# Shaping a minibinder against thioredoxin domain-containing protein 17

The starting design is an 84-residue minibinder that lays its first strand alongside a strand of the target, thioredoxin domain-containing protein 17 from Dermanyssoidea. Its first helix covers a neighbouring hydrophobic patch. All structures and binding effects here come from computer modelling rather than measurement.

Target: MQRTEAVKGLEALRTKLSERTKDTAAFVYFVGDRDSETQISWCPDCAASDPVIEDAVKSAKPKATATFITCEVGDKLFWKDETNDFRTSEDLKLTSIPTLLRFGTVGASSD

Starting design: QFSFEKASSDSDVSLRVTYDREKNTLYLVFGDGSKKAELNLNDKSEEERKKAFEKAFKLFSLIMSNGLENITQKVDGLKFKLLQ

The predicted pose of the binder on its target:
Amino acid sequence: MQRTEAVKGLEALRTKLSERTKDTAAFVYFVGDRDSETQISWCPDCAASDPVIEDAVKSAKPKATATFITCEVGDKLFWKDETNDFRTSEDLKLTSIPTLLRFGTVGASSD
Amino acid sequence: QFSFEKASSDSDVSLRVTYDREKNTLYLVFGDGSKKAELNLNDKSEEERKKAFEKAFKLFSLIMSNGLENITQKVDGLKFKLLQ
């Protein structure tokens, strides 16, 4: 499983999730935006978890089709706005970062 | 609105791993939300905090590899406090 697929923002994440087949799980790691030069997130907890997540993903031996996605949710101002899409989306409902979600099979009950 | 209230989105998410900085606690919520675990970090050294994050992400890695089979046993084996 490779960790080169960072997406930025909710629309990009939705697109990435929609590309998976019905039998694949998706594992999404949500973090505050990383500085383009240093790759360090503005979120101290995210900066601390980044190397641990990277190591865990490299060590994983998924049995089948699984996708790991890193999603940069936005800069600090965007994230602190409690009305942002990541906090309000019914399937996400993020309350903190970093957060890891596992989506089961492809969303079968969408409306 | 349509025929659902708590949105199918809740049924699609099978694991959440979060860190609550105010309570200094790692939380795991899995399944339909009825199974929860936590690990408080208040009396942990910096090294122990790193190991706690490693445990949470090891659980994540095990789930990526094996799915949610035997999740309660894995949570207990990693010393997270299982909540009822």

Binder Ser14, Leu15 and Val17 form backbone hydrogen bonds along target Leu100 to Arg102, and binder Arg21 makes a salt bridge with target Asp45. From the binder's helix, Phe57, Phe60 and Met64 cover a surface that includes target Phe27, Ile53 and Leu100.

Each variant is built from, and compared with, the best so far, called the working design. Residues belong to the binder unless marked as the target's.

## 1. F57Y

Problem: What does a hydroxyl on the ring of helix residue Phe57 do?

Solution: F57Y leaves predicted affinity about the same and is not kept. Phe57 lies against target Ser49, Val52, Ile53 and Leu100. Tyrosine might preserve that packing, but its placement is uncertain.

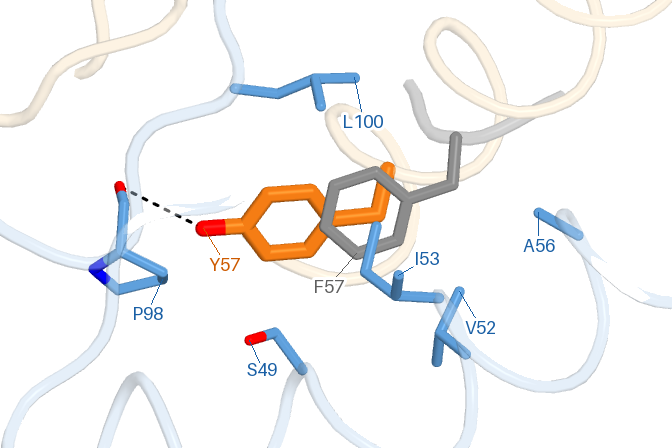
F57Y near target Val52, Ile53 and Leu100, with the old side chain gray, the new one orange and target residues blue. Throughout, dashed lines are the polar contacts of just the one model drawn; the text follows the consensus of the predictions, so the two can differ.

## 2. F53I+S65G

Problem: How does the helix respond to a branched isoleucine and a flexible glycine?

Solution: Predicted affinity falls with F53I+S65G, so the working design stays. Phe53 only grazes target Val52, while Ser65 hydrogen-bonds to the backbone of target Lys61 and Lys63. Glycine may loosen that end of the helix, though no reliable pose confirms it.

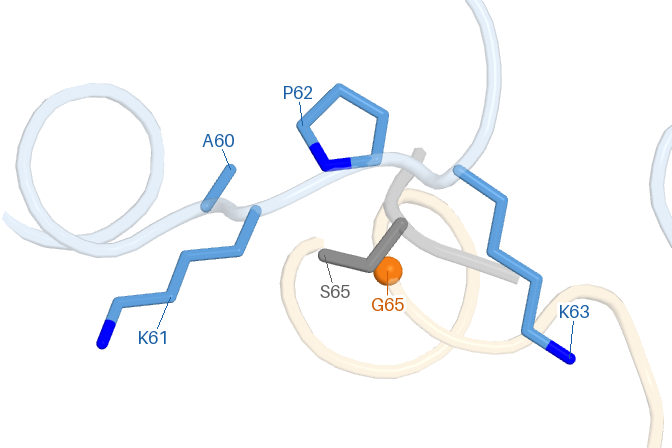
S65G beside target Lys61, Pro62 and Lys63.

## 3. F2R+V17R

Problem: What happens when two hydrophobic residues become arginine?

Solution: F2R+V17R is predicted to bind more weakly and is dropped. Loop residue Phe2 has no lasting target contact, whereas Val17 pairs with and rests against target Leu100. The new contacts are unresolved, but a charge probably suits that nonpolar neighbour poorly.

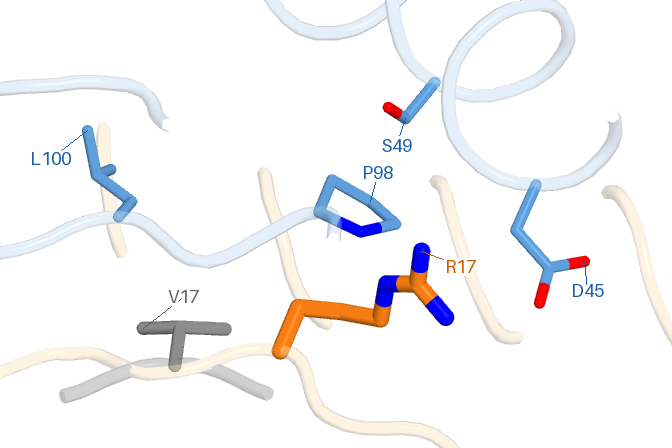
V17R near target Asp45, Pro98 and Leu100.

## 4. R16Y+S61F

Problem: How do extra aromatic rings on the strand and helix fare?

Solution: R16Y+S61F is expected to reduce affinity and is set aside. Arg16 hydrogen-bonds to the backbone of target Leu92 and touches target Leu101; Ser61 skims target Ala56, Ser59 and Ala60. A lost bond or crowding could be responsible, but the variant cannot be placed reliably.

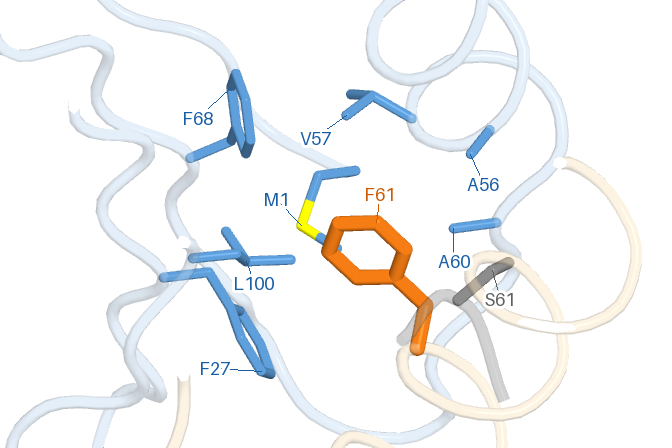
S61F near target Phe27, Ala56 and Ala60.

## 5. F2W+F57Y

Problem: What if tyrosine at 57 comes with tryptophan near the N-terminus?

Solution: Predicted affinity holds roughly level with F2W+F57Y, and neither mutation is kept. The pose is uncertain, but the result fits Phe2 lacking a stable target partner and position 57 tolerating a similar ring.

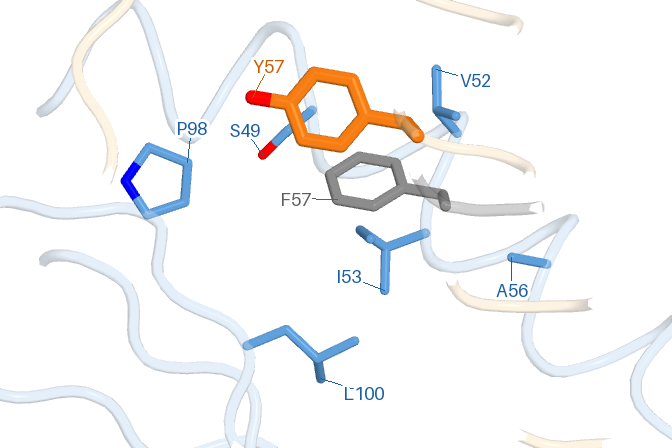
F57Y with target Ser49, Val52, Ile53 and Leu100.

## 6. S14P+L15I

Problem: What do proline and isoleucine do within the pairing strand?

Solution: Predicted affinity is lower for S14P+L15I, which is discarded. Both original residues form backbone hydrogen bonds with target Arg102. Proline lacks an amide hydrogen and plausibly disrupts the pairing, although there is no dependable pose and Ile15 may contribute.

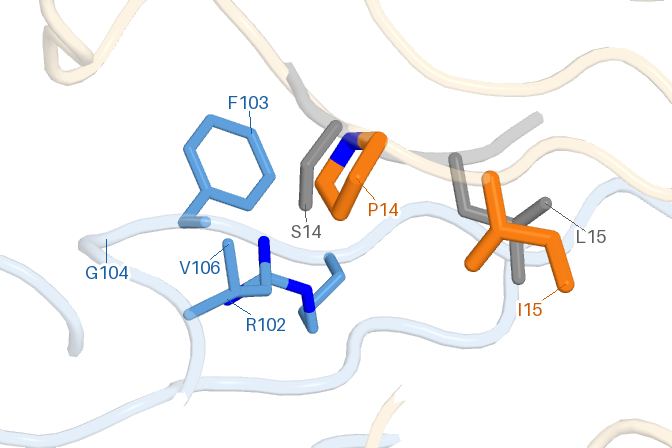
S14P+L15I beside target Arg102, Phe103 and Gly104.

## 7. F57Y+S65D

Problem: What if tyrosine at 57 is joined by an acid at the helix's end?

Solution: F57Y+S65D is predicted to bind about as tightly as the working design, which stays. Aspartate might replace Ser65's polar contacts with target Lys61 and Lys63, but the new arrangement is unclear.

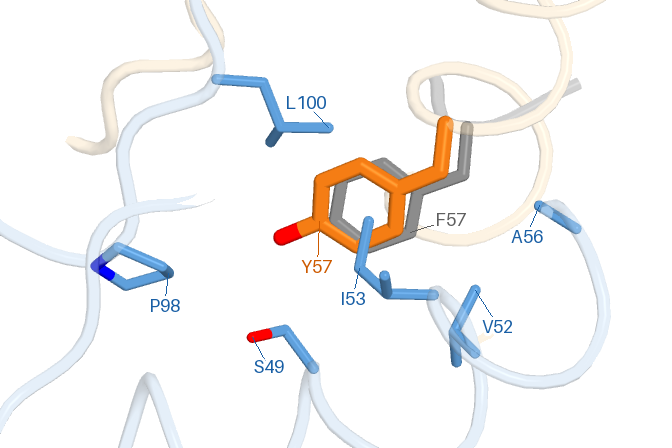
F57Y laid onto the earlier design's pose, near target Val52, Ile53 and Leu100.

## 8. S14D+V17I

Problem: How does the strand fare with an acid and a larger branched side chain?

Solution: Predicted affinity rises, and S14D+V17I becomes the working design. Asp14 retains serine's backbone pairing with target Arg102 and adds packing and a salt bridge there. Ile17 keeps valine's contacts with target Leu100. The pose shifts, and Thr18 gains hydrogen bonds to target Ser96 and Pro98. Charge pairing is a plausible contributor, though this variant cannot separate the mutations.

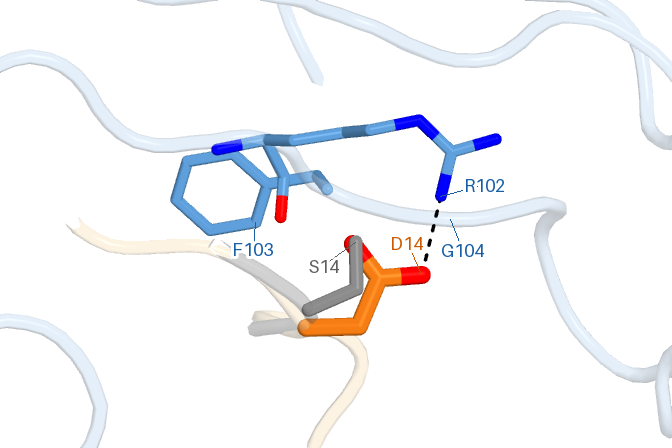
S14D beside target Arg102, Phe103 and Gly104.

## 9. F53M

Problem: What follows from replacing a rigid ring on the helix with methionine?

Solution: F53M is predicted to bind more tightly and is carried forward. Where Phe53 only brushes target Val52, Met53 settles against it. The binder shifts, bringing Phe57 onto target Asp55, Ala56 and Ser59 while Thr18 loses hydrogen bonds. A flexible side chain may let the helices fit together better.

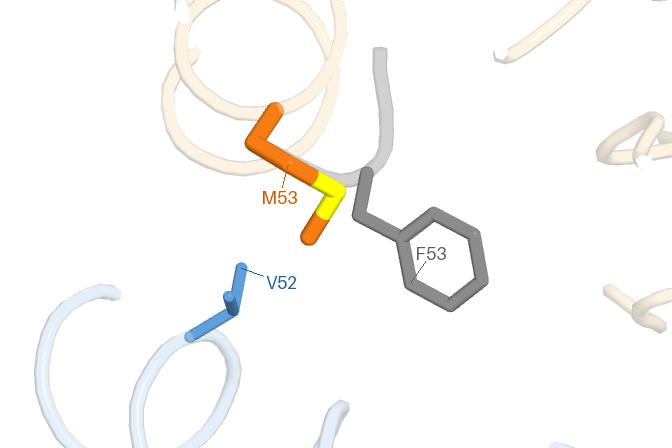
F53M beside target Val52.

## 10. K55E

Problem: Does reversing a charge on the helix matter?

Solution: K55E lowers predicted affinity and is dropped. Neither lysine nor glutamate engages the target consistently, yet the pose moves: Met53 leaves target Val52, and Phe57 trades target Asp55 and Ala56 for target Ser49. The effect appears indirect.

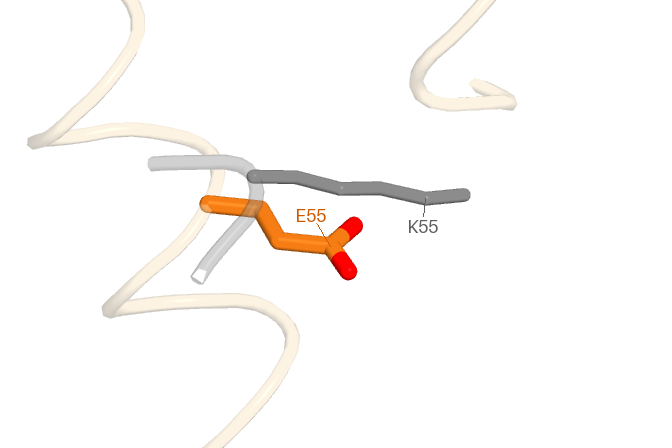
K55E, with no target residue close enough to draw.

## 11. D10F+E69Y

Problem: What happens when two acidic loop residues turn aromatic?

Solution: Predicted affinity falls sharply with D10F+E69Y, so neither is kept. Position 10 has no stable target partner before or after, but Tyr69 gives up Glu69's salt bridge with target Lys63. That loss may matter, as may a shift that takes Met53 off target Val52.

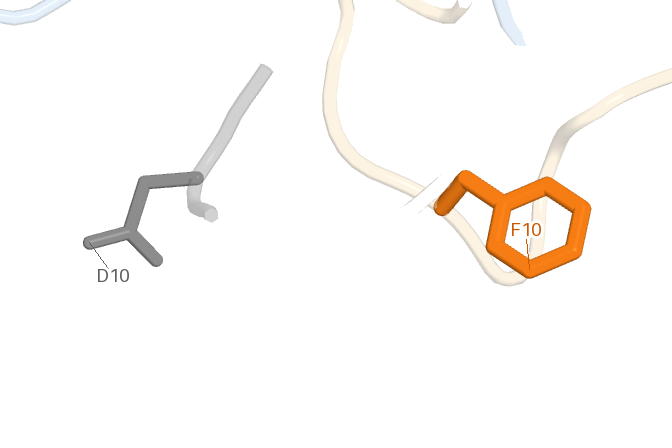
D10F with the old binder laid onto the new pose and no target residue close enough to draw.

## 12. F60L+D76K

Problem: What comes of a smaller hydrophobic residue on the first helix and a charge reversal on the second?

Solution: F60L+D76K is expected to enhance affinity, and both join the working design. Phe60 touches target Val52 and Ile53, whereas Leu60 nestles among target Phe27, Ile53, Ala56, Phe68 and Leu100. Leucine seems to fit this hollow better. Position 76 holds no persistent target contact, but its new charge could also contribute.

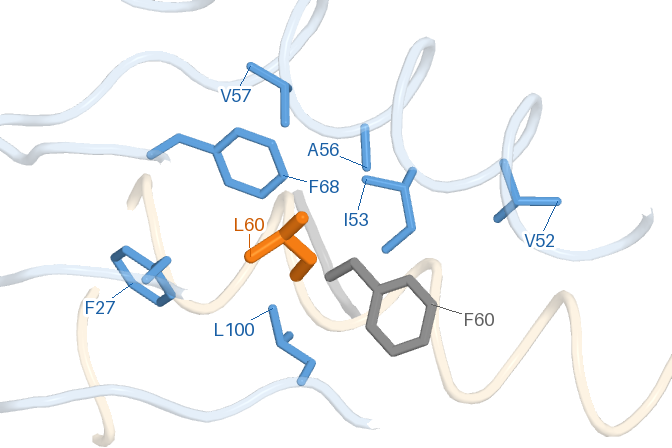
F60L among target Phe27, Ile53, Ala56, Phe68 and Leu100.

## 13. S11R+I63E

Problem: How do new charges in a loop and the first helix fare?

Solution: S11R+I63E is predicted to bind far more weakly and is discarded. Ser11 has no regular target partner, while Ile63 leans on target Phe27. Burying glutamate against that ring would probably be costly, though the variant's pose is unresolved.

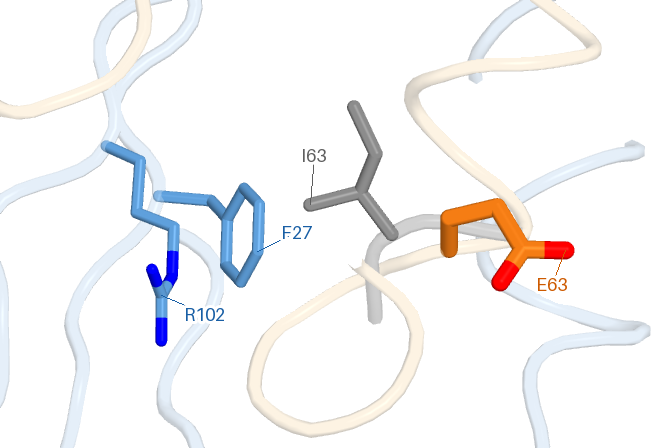
I63E near target Phe27 and Arg102.

## 14. F57W+L68F

Problem: What does enlarging two contacting side chains do?

Solution: Predicted affinity is much lower with F57W+L68F, which is dropped. Trp57 keeps phenylalanine's contacts with target Ile53, Pro98 and Leu100 and adds target Ser49 and Val52. Loop position 68 stays against target Arg102. However, Met53 loses its hold on target Ala48 and Ser49, suggesting that added bulk displaces neighbouring packing.

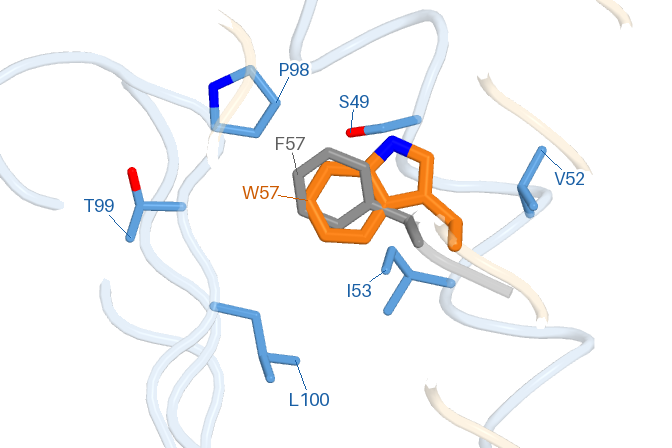
F57W among target Ser49, Val52, Ile53, Pro98 and Leu100.

## 15. D10S+D20T

Problem: What if two aspartates become small, neutral residues?

Solution: D10S+D20T is expected to reduce affinity and is not kept. Position 10 remains unengaged. On the strand, Asp20 rests on target Ser96, whereas Thr20 merely grazes target Asp45. Tyr19 and Thr18 also lose hydrogen bonds to target Ser96 and Thr99, respectively, so this end of the strand may sit less securely.

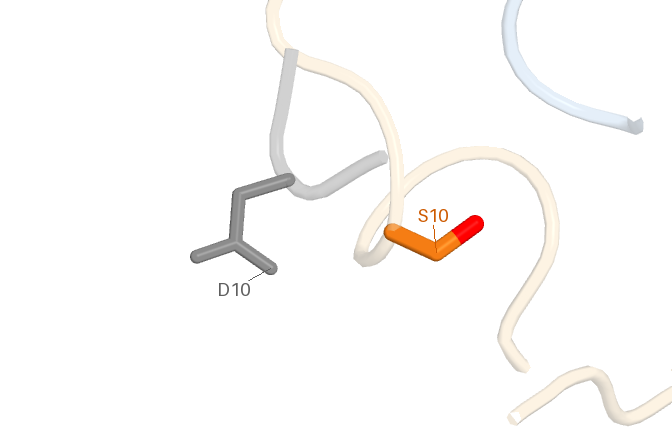
D10S with the old binder laid onto the new pose and no target residue within drawing range.

## 16. L28I+L82F

Problem: Do hydrophobic swaps in the second strand and the C-terminal loop matter?

Solution: Predicted affinity is higher with L28I+L82F, which becomes the working design. Neither position holds a stable target contact before or after. Thr18 gains contacts with target Pro98 and Thr99, while it and Tyr19 release target Ser96. These exchanges do not clearly explain the gain.

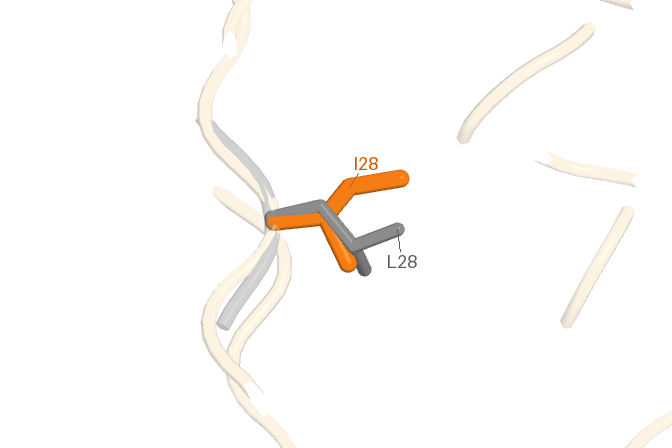
L28I, with no target residue near enough to show.

## 17. D14W+D20Y

Problem: How does the pairing strand respond when its aspartates become aromatic?

Solution: Predicted affinity falls steeply, and D14W+D20Y is discarded. Asp20 only skims target Ser96, but Asp14 makes a salt bridge with target Arg102 that tryptophan cannot form. That is a likely cost, although the new contacts are unknown.

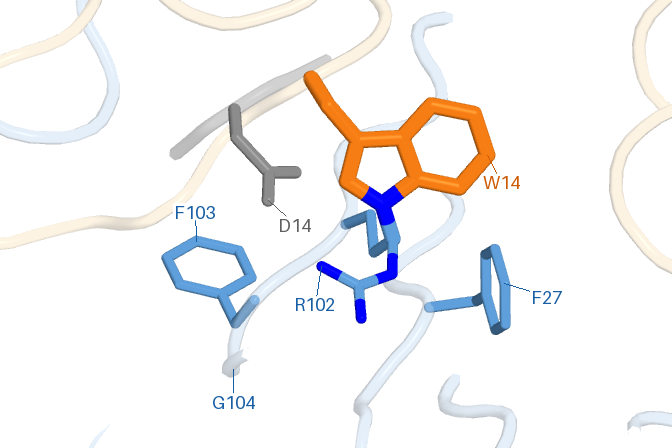
D14W near target Phe27, Arg102 and Phe103.

## 18. R16V

Problem: What happens when the strand's long arginine shrinks to valine?

Solution: R16V leaves predicted affinity essentially unchanged, so Arg16 stays. Valine still touches target Leu101 but loses the hydrogen bond to target Leu92. That bond may be dispensable, or offset by new contacts such as a salt bridge from Arg49 to target Asp45.

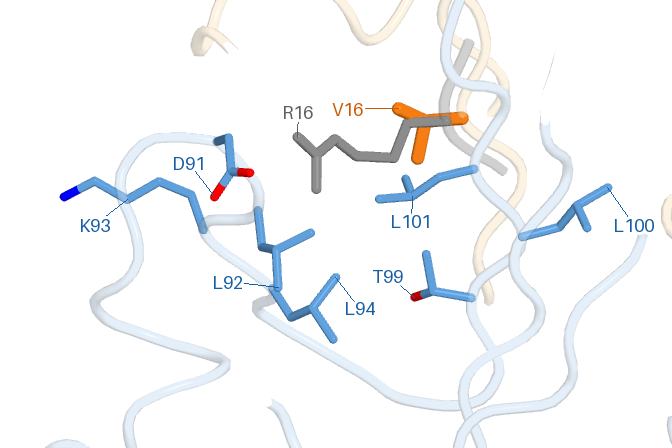
R16V near target Leu92 and Leu101.

## 19. D14T

Problem: How does neutral, strand-favoring threonine compare with aspartate at 14?

Solution: D14T is predicted to bind much more weakly and is dropped. Thr14 keeps the backbone pairing and hydrogen-bonds to target Arg102 and Gly104, but loses the salt bridge and packing with that arginine. Met53 also leaves target Ala48. This single mutation suggests that neutral hydrogen bonds cannot replace the charge pair.

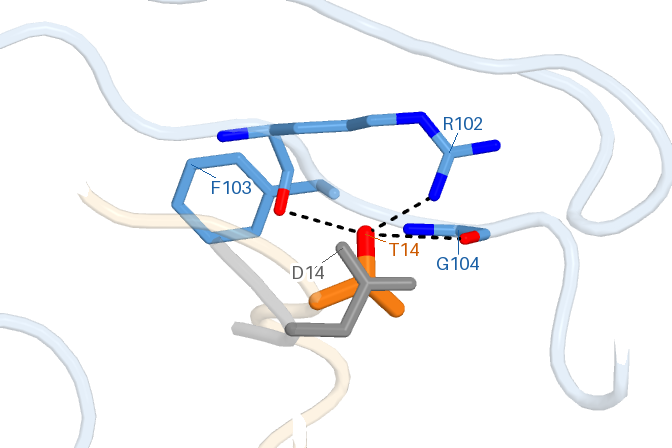
D14T beside target Arg102, Phe103 and Gly104.

## The final design and what the target favors

The best design carries S14D+V17I+L28I+F53M+F60L+D76K+L82F. Its predicted affinity is far higher than the starting design's, and its interface is modelled with confidence.

Final design: QFSFEKASSDSDVDLRITYDREKNTLYIVFGDGSKKAELNLNDKSEEERKKAMEKAFKLLSLIMSNGLENITQKVKGLKFKFLQ

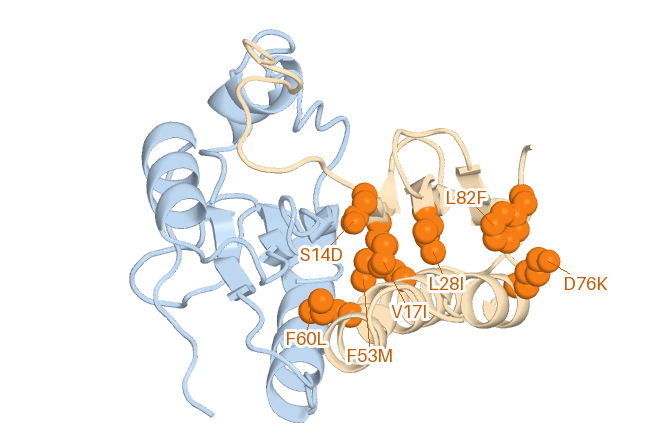
The final complex, with the target pale blue, the binder pale orange and side chains that differ from the start as orange spheres.

The predictions favor a binder strand paired along target Pro98 to Arg102, with aspartate at 14 facing target Arg102 and a branched hydrophobic residue at 17 against target Leu100. Arg21 adds a salt bridge to target Asp45, while position 16 accepts arginine or valine.

On the helix, they favor nonpolar side chains that fit without crowding: methionine at 53, phenylalanine or tyrosine at 57, and Leu60, Ile63 and Met64 around target Phe27. Residues outside the interface can matter too, as with the preference for lysine over glutamate at 55.

The clearest thing to avoid is losing the acid at 14. Paired mutations also caution, less decisively, against proline in the pairing strand, charges at 17 or 63, extra bulk at 57, 61 or 68, glycine at 65, and replacing Asp20 or Glu69.